# Shaping an antibody Fv against the sulfur carrier protein ThiS

A binder for ThiS, a sulfur carrier protein from Bacillota, had to meet several kinds of chemistry at once. The strands of this site offered the greasy side chains of L49, M51 and F72 alongside the polar H48 and the charged R6 and R68, while the glycine-rich tail offered little but backbone. The problem was to cover the nonpolar surface while giving the polar groups suitable partners.

Every structure and outcome described here was computed, and none rests on a binding measurement.

Target sequence: MVVEVRLYATLRRYTPTRPNGVITVEVPAGITVLDLVKKIEVDPTEIHLIMINGIGCELEKIICDGDRVGLFPPVGGG

Starting Fv: VH: EVKLQESGPSLVKPSQTLSLTCSVTGDSIDNSMWSWIRQFPGNRLEYMGFVYSEDNAYYNPSLKSRISITRDTSKNQYYLDLNSVTTEDTAVYYCANLLSGYWGQGTTVTVSS VL: DIELTQSPATLSVTPGNSVSISCRASQSLQDSYGRQYLFWYQQKSHESPRLLIKYASTLLSGIPSRFSGSGSGTDFTLSINSVETEDLAVYFCQQQRSVPFTFGGGTKLEIK

Predicted complex (target, then binder):
């Protein structure tokens, strides 16, 4: 299945060839957000907020084909 | 340094739409999530929602379908529209970036006939 | 929604003394990595809130070291050692564990 991942703020360093932080990822059906995060080699402890199609979720959420996954980093504060 | 500044009317009549603008300098609004938060008389804070892409926003269910948060990346601004206001919507309205910890100064909106 | 209950609602303190403010959450604010999604804000009269502490215990740059945070799960504390007159403010906790993000009702710190 295919999902879109959008990385925000400091997480965009994981996609240096994609300055808007948007990548398309092909993954097996039935995987979790955590599995997706590991596949794209983002450290899960660097994730503060996860949004799927406008809805907040946890790392354990099972992803569906065509989902848009937004990943936001920890609060930096200055 | 990121700076946020609210603008819009200070007085709105019941049943009308409250429309506010947040102007952002020091960062591109496409690079983060951008929030609206309000503070009622008596200090209670309510998180209203945020916008994070051209197609996506999150809205607090307590506001049901009355709220819309949108953005215009060419102006580096984002907006609040709150429909069908009542006197219960009288508050100080803040724009904020919670990932950076920056808040605007707030703008007081009174809903009164 | 995760509810946050702050206590006390009002504190009155003599400068130089220490205070603690409690925040209790209706659900755990901890993730599977042990991170505590609890934040403390200071709001002085006629100002917007200012972030003091992120993730329960991490002091933001520029915040005086007399401020500290502790706690985990559902129980959190903001401590101010040797209160100064400039600390007159309302203090809020906020959770960012789940949307909608929510705030405590605030604690007014008065200086005698």
């Amino acid at each position: 299945m295919v999902v879109e991942v959008r990385l925000y703020a400091t997480l965009r360093r994981y996609t240096p060839t994609r300055p808007n932080g948007v990548i398309t990822v092909e993954v097996p059906a039935g995987i979790t957000v955590l599995d997706l995060v590991k596949k794209i080699e983002v450290d899960p402890t660097e994730i503060h907020l996860i949004m799927i199609n406008g809805i907040g979720c946890e790392l354990e959420k099972i992803i569906c084909d065509g989902d848009r996954v937004g990943l936001f980093p920890p609060v930096g504060g200055g | 340094e990121v700076k946020l500044q609210e603008s819009g009317p200070s007085l709105v009549k019941p049943s009308q739409t409250l429309s506010l603008t947040c102007s952002v300098t020091g960062d591109s609004i496409d690079n983060s999530m951008w929030s609206w938060i309000r503070q009622f008389p008596g200090n209670r804070l309510e998180y209203m929602g945020f916008v994070y892409s051209e197609d996506n926003a999150y809205y607090n269910p307590s506001l049901k379908s009355r709220i819309s948060i949108t953005r215009d990346t060419s102006k580096n601004q984002y907006y609040l529209d709150l429909n069908s206001v009542t006197t219960e919507d009288t508050a100080v309205y803040y724009c904020a970036n919670l990932l950076s910890g920056y808040w605007g100064q707030g703008t007081t909106v009174t809903v009164s006939s | 929604d995760i509810e946050l209950t702050q206590s006390p609602a009002t504190l009155s303190v003599t400068p130089g003394n220490s205070v603690s403010i409690s925040c209790r959450a209706s659900q755990s604010l901890q993730d599977s990595y042990g991170r505590q999604y609890l934040f403390w804000y200071q709001q002085k009269s006629h100002e917007s809130p200012r972030l003091l502490i992120k993730y329960a215990s991490t002091l933001l740059s520029g915040i005086p070291s007399r401020f500290s945070g502790s706690g985990s799960g559902t129980d959190f504390t903001l401590s101010i050692n040797s209160v100064e007159t400039e600390d007159l403010a309302v203090y809020f906790c906020q959770q960012q564990r789940s949307v909608p993000f929510t705030f405590g009702g605030g604690t007014k710190l008065e200086i005698k």

Heavy- and light-chain residues carry the prefixes H: and L:, and unprefixed residues belong to the target. Numbering is sequential along each chain and follows no antibody scheme. Each candidate was made from, and compared with, the best design so far, called the incumbent.

## L:Q96→E

In CDR-L3, L:Q96 lay against H48 and hydrogen-bonded to it. Replacing its amide with a carboxylate was predicted to destabilize the complex severely. No reliable binding geometry emerged, so new contacts could not be read. Glutamate keeps the shape of glutamine but cannot donate a side-chain hydrogen bond, and its charge may have been costly to bury.

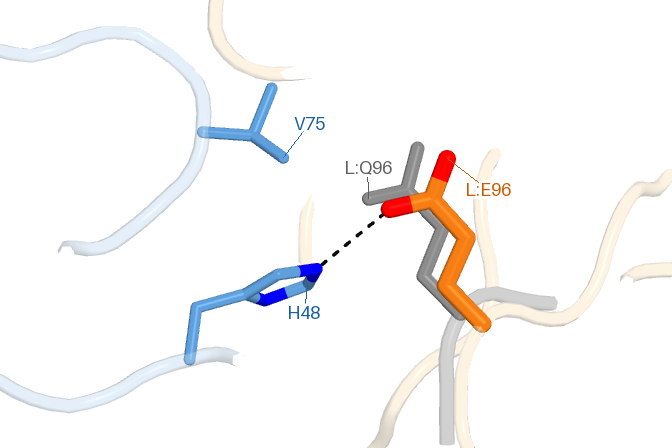
L:Q96→E beside H48 and V75, with the old side chain in gray, the new one in orange and target residues in blue. In every panel, a dashed line is a polar contact in that particular model; the discussion ignores those that don't recur across predictions.

## H:Y58→R

The ring of H:Y58, in CDR-H2, rested on M51. With arginine in its place, the model indicated a less stable complex. The new side chain still reached M51, and H:L99 gained contact with H48, so lost packing did not explain the result. A long, charged group was perhaps a poor neighbour for methionine.

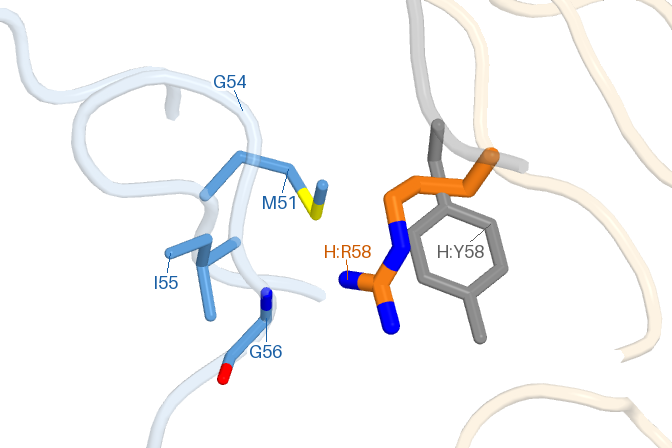
H:Y58→R with M51, G54, I55 and G56.

## H:N31→D

H:N31, in CDR-H1, hydrogen-bonded to R12 and to the backbone of A9, partly through its own main chain. Aspartate was predicted to destabilize the complex. It formed a salt bridge with R12 and kept a hydrogen bond to A9, but the main-chain pairing disappeared, as did the bridge from H:D55 to R68. The new ion pair apparently did not repay these losses.

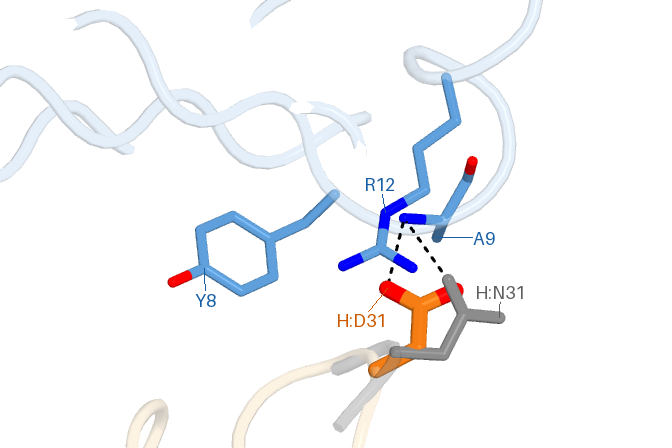
H:N31→D with Y8, A9 and R12.

## L:V99→L

L:V99, in CDR-L3, only grazed L49 and G56. Lengthening it to leucine was predicted to stabilize the complex, and this candidate became the incumbent. Leucine reached M51, probably extending the nonpolar cover over that strand. The gain came even though H:N31 lost its main-chain pairing with A9, suggesting that this bond was dispensable.

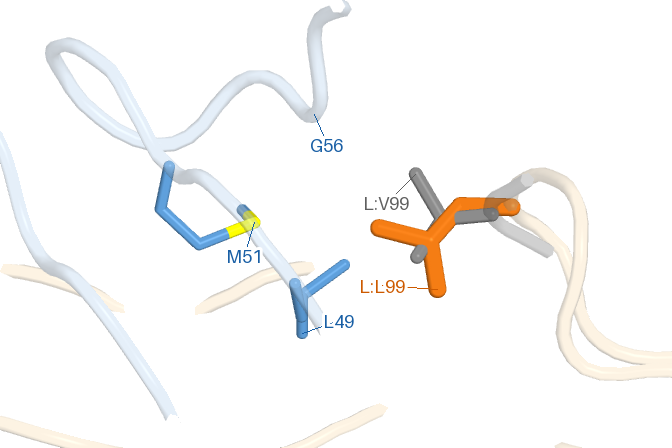
L:V99→L with L49, M51 and G56.

## H:N56→W

H:N56 sat in CDR-H2, in marginal contact with N53, G54 and R68. Predicted stability fell when it became tryptophan. The indole lay against R68 and L:L99 added contact with L49, but L:R35 lost its hydrogen bond to the I47 backbone. A bulky ring at this polar edge may have shifted the fit elsewhere.

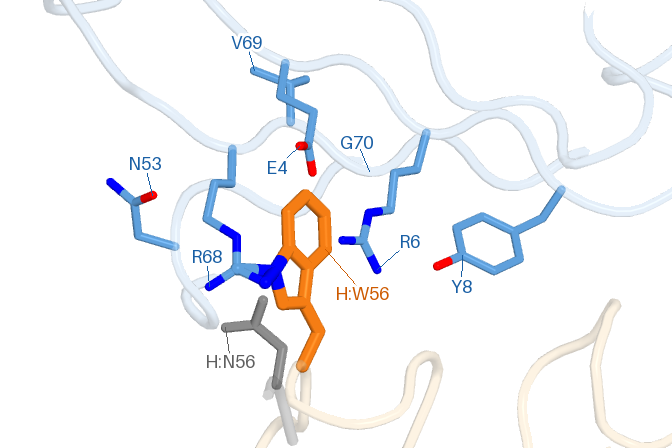
H:N56→W with surrounding target residues, including R6, Y8, N53 and R68.

## H:F50→R + L:Y37→Q + L:F101→Y

H:F50 covered L49 and M51, L:Y37 leaned on H48, and L:F101 touched L49. Changing all three was predicted to be strongly destabilizing, and the model found no dependable arrangement of the complex. Bringing a charge and a hydroxyl to the greasy L49 patch was a plausible cause, although no mutation was tested alone.

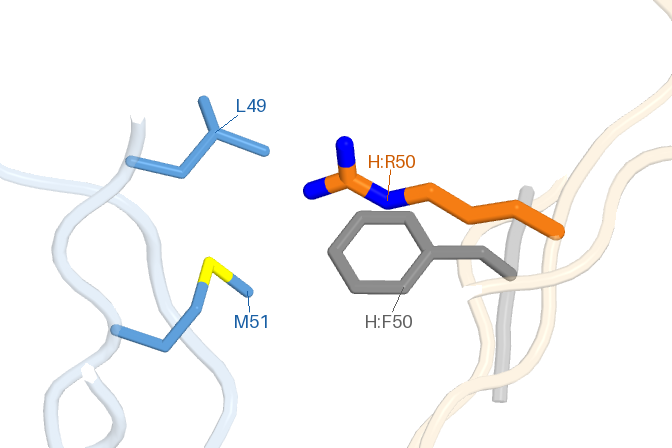
H:F50→R with L49 and M51.

## L:Y55→H

L:Y55, in CDR-L2, fitted against H48, P74 and V75 and hydrogen-bonded to both H48 and the V75 backbone. Histidine brought a large predicted loss of stability. The smaller ring merely brushed P74 and V75, L:F39 came away from H48, and L:Q96 exchanged its hydrogen bond to H48 for one involving backbone. The reach and hydroxyl of tyrosine seemed to organize this whole corner.

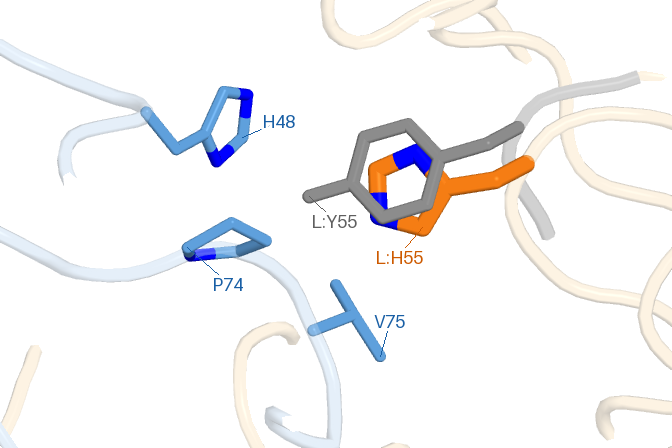
L:Y55→H with H48, P74 and V75.

## H:S53→Y + L:Y33→I + L:R35→I

H:S53 lay at the fringe of R6, Y8 and R68. In CDR-L1, L:Y33 rested on P44 and T45, while L:R35 hydrogen-bonded to the backbone of T45 and I47. Together, the mutations were predicted to destabilize the complex greatly.

H:Y53 engaged R6 and Y8, and L:I33 touched P44, T45 and L59, but L:I35 could not replace the hydrogen bonds of arginine. H:Y52 also lost its bonds to Y8 and G54, and H:D30 its backbone bond to R12. The added packing probably cost too much polar anchoring, though the individual effects could not be separated.

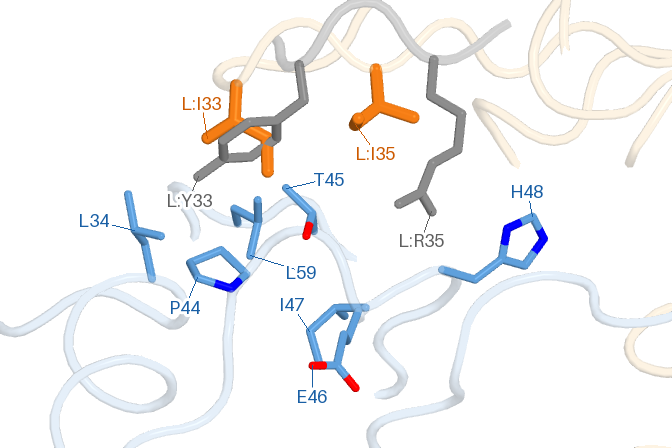
L:Y33→I + L:R35→I with nearby target residues, including P44, T45, I47 and L59.

## H:Y58→H

The incumbent still had tyrosine against M51 at this position. Histidine was predicted to stabilize the complex and was carried forward. It made only glancing contact with M51 and G54, while H:D30 gained a salt bridge to R12 and H:N31 recovered its main-chain pairing with A9 but packed less against R12. Given the earlier arginine result, a compact side chain may have let the heavy chain settle better.

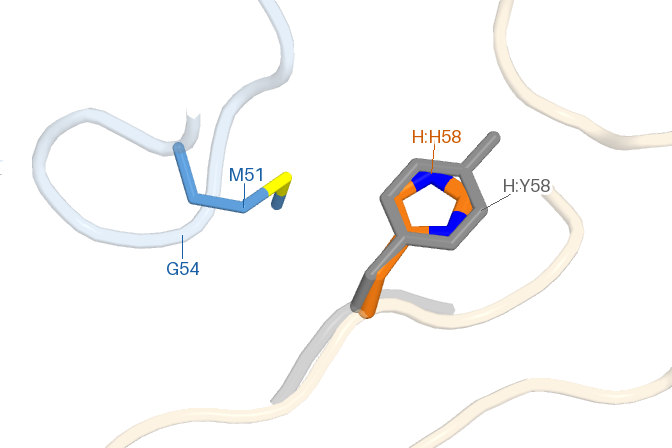
H:Y58→H with M51 and G54.

## H:M33→I + H:H58→Y + L:T58→E

H:M33 spanned L49 and F72, H:H58 skimmed M51 and G54, and L:T58 had no persistent target contact. This combination lowered the predicted stability of the complex. Isoleucine kept only F72, the restored tyrosine made little contact, and glutamate found no partner. The contacts of H:F50 with L49 and H:Y52 with Y8 weakened, and the H:D30 bridge to R12 was lost. Both the shorter reach of isoleucine and the reversal of a favorable mutation could have contributed.

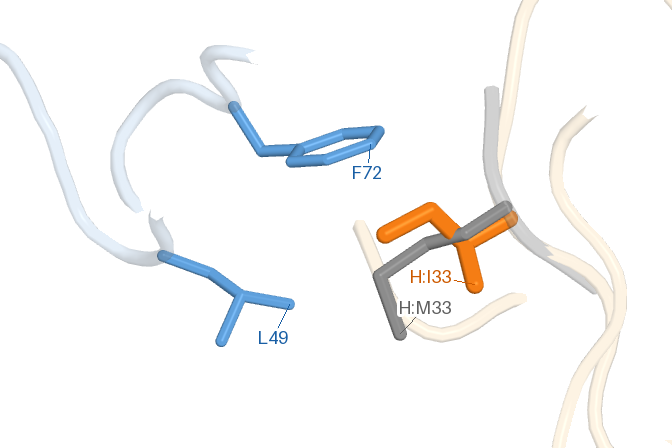
H:M33→I with L49 and F72.

## H:S53→L + L:Y33→L + L:Y37→N

H:S53 was still peripheral, L:Y33 covered P44 and T45, and L:Y37 lay against H48. The computed result was a much less stable complex. The leucines found packing partners, R6 for H:L53 and P44 and L59 for L:L33, but asparagine scarcely reached H48. H:Y52 lost its bond to G54 and L:Y55 its hold on V75. Disturbance of these tyrosines may have mattered, but could not be traced to one mutation.

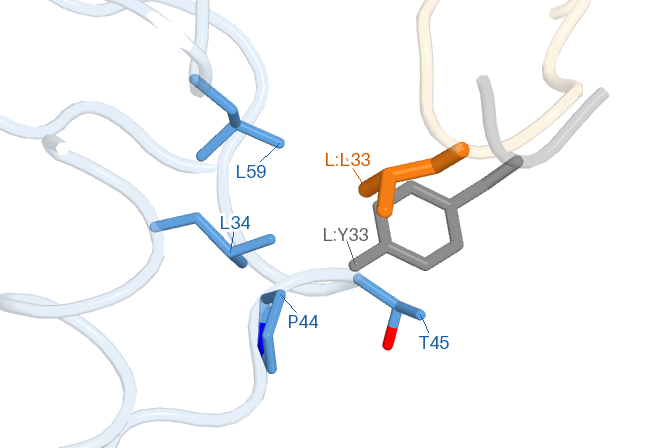
L:Y33→L with L34, P44, T45 and L59.

## H:N56→D

H:N56 remained loosely placed near N53, G54 and R68. Aspartate left predicted stability essentially unchanged, and the incumbent was retained. H:D56 formed a salt bridge with R68 while H:D55 lost its own, so one ion pair seemed simply to replace another.

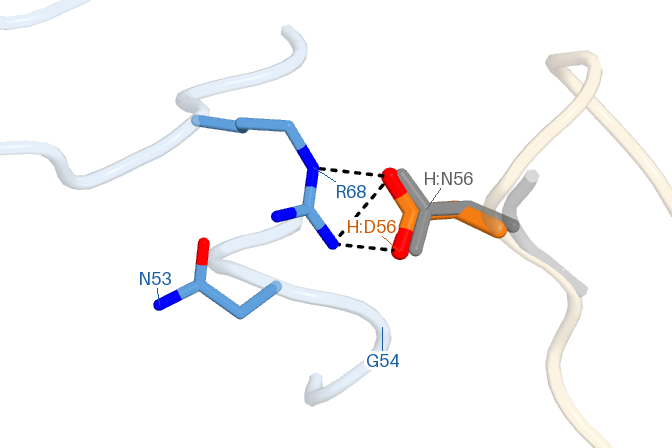
H:N56→D with N53, G54 and R68.

## H:D55→R + H:N56→D + L:Y37→K

In the incumbent, H:D55 paired with R68, H:N56 hovered nearby, and L:Y37 leaned on H48. The triple mutation was predicted to stabilize the complex, and all three changes were kept.

H:D56 took over the R68 bridge and touched N53, while H:R55 lay against R68 despite their like charges. L:K37 preserved the packing with H48 and added a hydrogen bond to its backbone, an attractive explanation but an unproven one. Because H:N56→D alone had been neutral, the gain presumably required at least one of its companions.

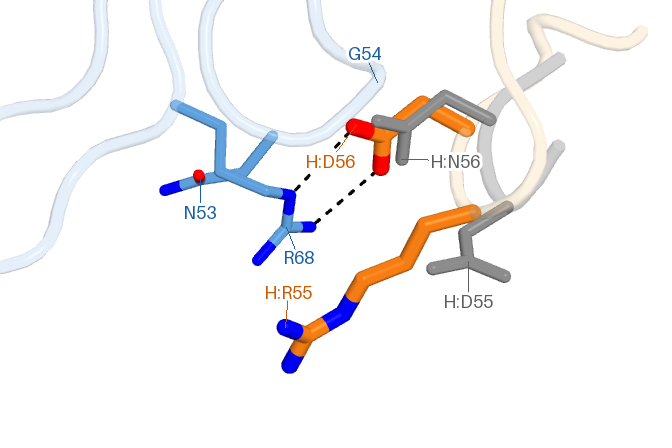
H:D55→R + H:N56→D with N53, G54 and R68.

## H:Y52→I

H:Y52, in CDR-H2, nestled among Y8, M51 and F72, with a backbone hydrogen bond to Y8 and a bond to the G54 main chain. Isoleucine was predicted to destabilize the complex sharply. It kept the Y8 bond and touched M51 and G54, but lost the packing with Y8 and F72 and the G54 bond. Contacts of L:L60 with G77 and L:F101 with L49 also vanished. Hydrophobicity alone apparently could not replace a broad ring tipped with a hydroxyl.

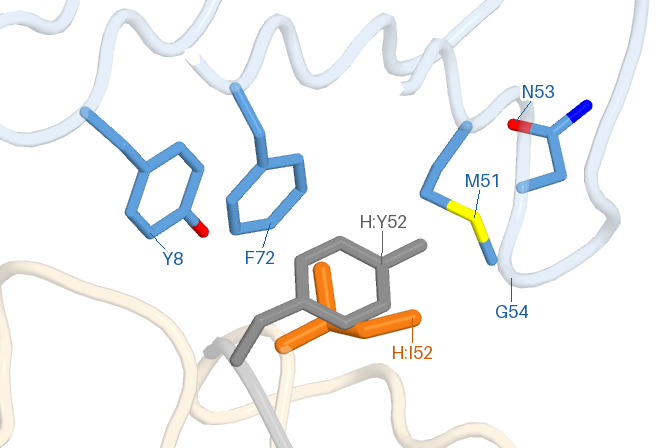
H:Y52→I with Y8, M51, N53, G54 and F72.

## L:S61→T

L:S61, in CDR-L2, just reached the terminal G78. Threonine made no appreciable difference to predicted stability and was not adopted. It held no lasting target contact, consistent with a position that contributed little.

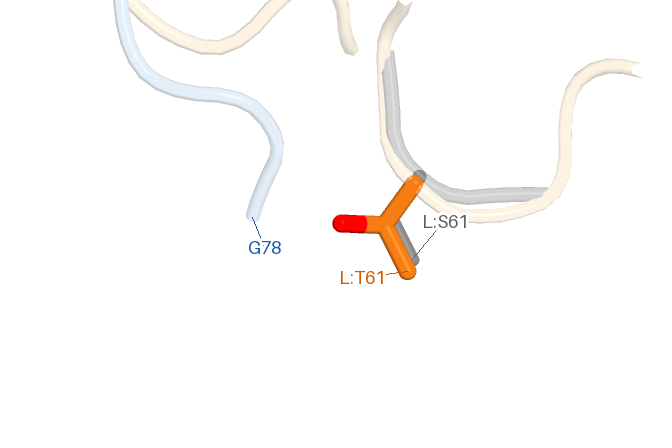
L:S61→T with G78.

## H:R55→D + H:H58→Y + H:S100→M

H:R55 lay against R68, H:H58 skimmed M51 and G54, and H:S100, in CDR-H3, paired with G77 main chain to main chain. These mutations were predicted to destabilize the complex. Tyrosine regained packing with M51, but neither H:D55 nor H:M100 held a target contact. H:D56 left N53, and the H:D30 bridge to R12 again disappeared. That recurring loss hinted at a role for position 58, although either other mutation could also have been costly.

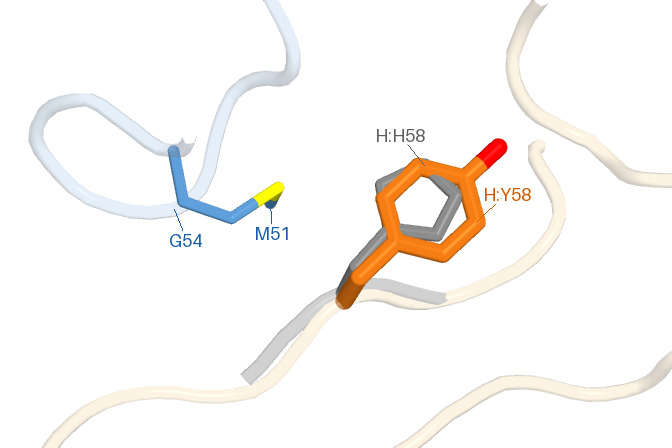
H:H58→Y with M51 and G54.

## What the predictions favor at this site

The best design combined L:V99→L, H:Y58→H and H:D55→R + H:N56→D + L:Y37→K. It was predicted to form a far more stable complex than the starting Fv, with a confidently modelled interface.

Final Fv: VH: EVKLQESGPSLVKPSQTLSLTCSVTGDSIDNSMWSWIRQFPGNRLEYMGFVYSERDAHYNPSLKSRISITRDTSKNQYYLDLNSVTTEDTAVYYCANLLSGYWGQGTTVTVSS VL: DIELTQSPATLSVTPGNSVSISCRASQSLQDSYGRQKLFWYQQKSHESPRLLIKYASTLLSGIPSRFSGSGSGTDFTLSINSVETEDLAVYFCQQQRSLPFTFGGGTKLEIK

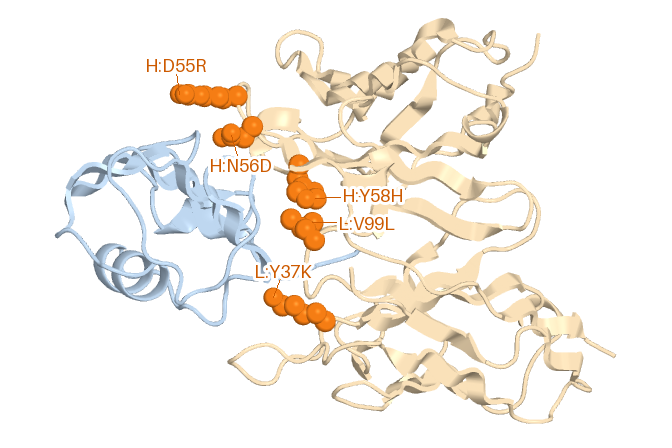
The final complex, with the target in pale blue, the binder in pale orange and side chains that differ from the start as orange spheres.

The predictions favored nonpolar cover over L49, M51 and F72, supplied by H:M33, H:F50, H:L99, L:F101 and a leucine at L:99. They favored tyrosine at H:52 and L:55, where packing and hydrogen bonding came together, and a neutral amide at L:96 facing H48. At H:58, compact histidine did better than tyrosine or arginine.

Around this core, the favored design hydrogen-bonded to exposed target backbone, using H:N31 at A9, L:R35 and L:K37 at T45, I47 and H48, and L:K54 and the CDR-H3 main chain at the tail. Its salt bridges lay at the rim, joining H:D30 to R6 and R12, H:D56 to R68, and L:R97 to E58.

The predictions argued against shrinking either anchoring tyrosine, placing an acid at L:96 or adding bulk at H:56. Less certainly, since the evidence came from combined mutations, they disfavored polar groups over L49 and aliphatic replacements in CDR-L1. A new salt bridge or packing contact often brought no predicted gain when an existing interaction was lost with it.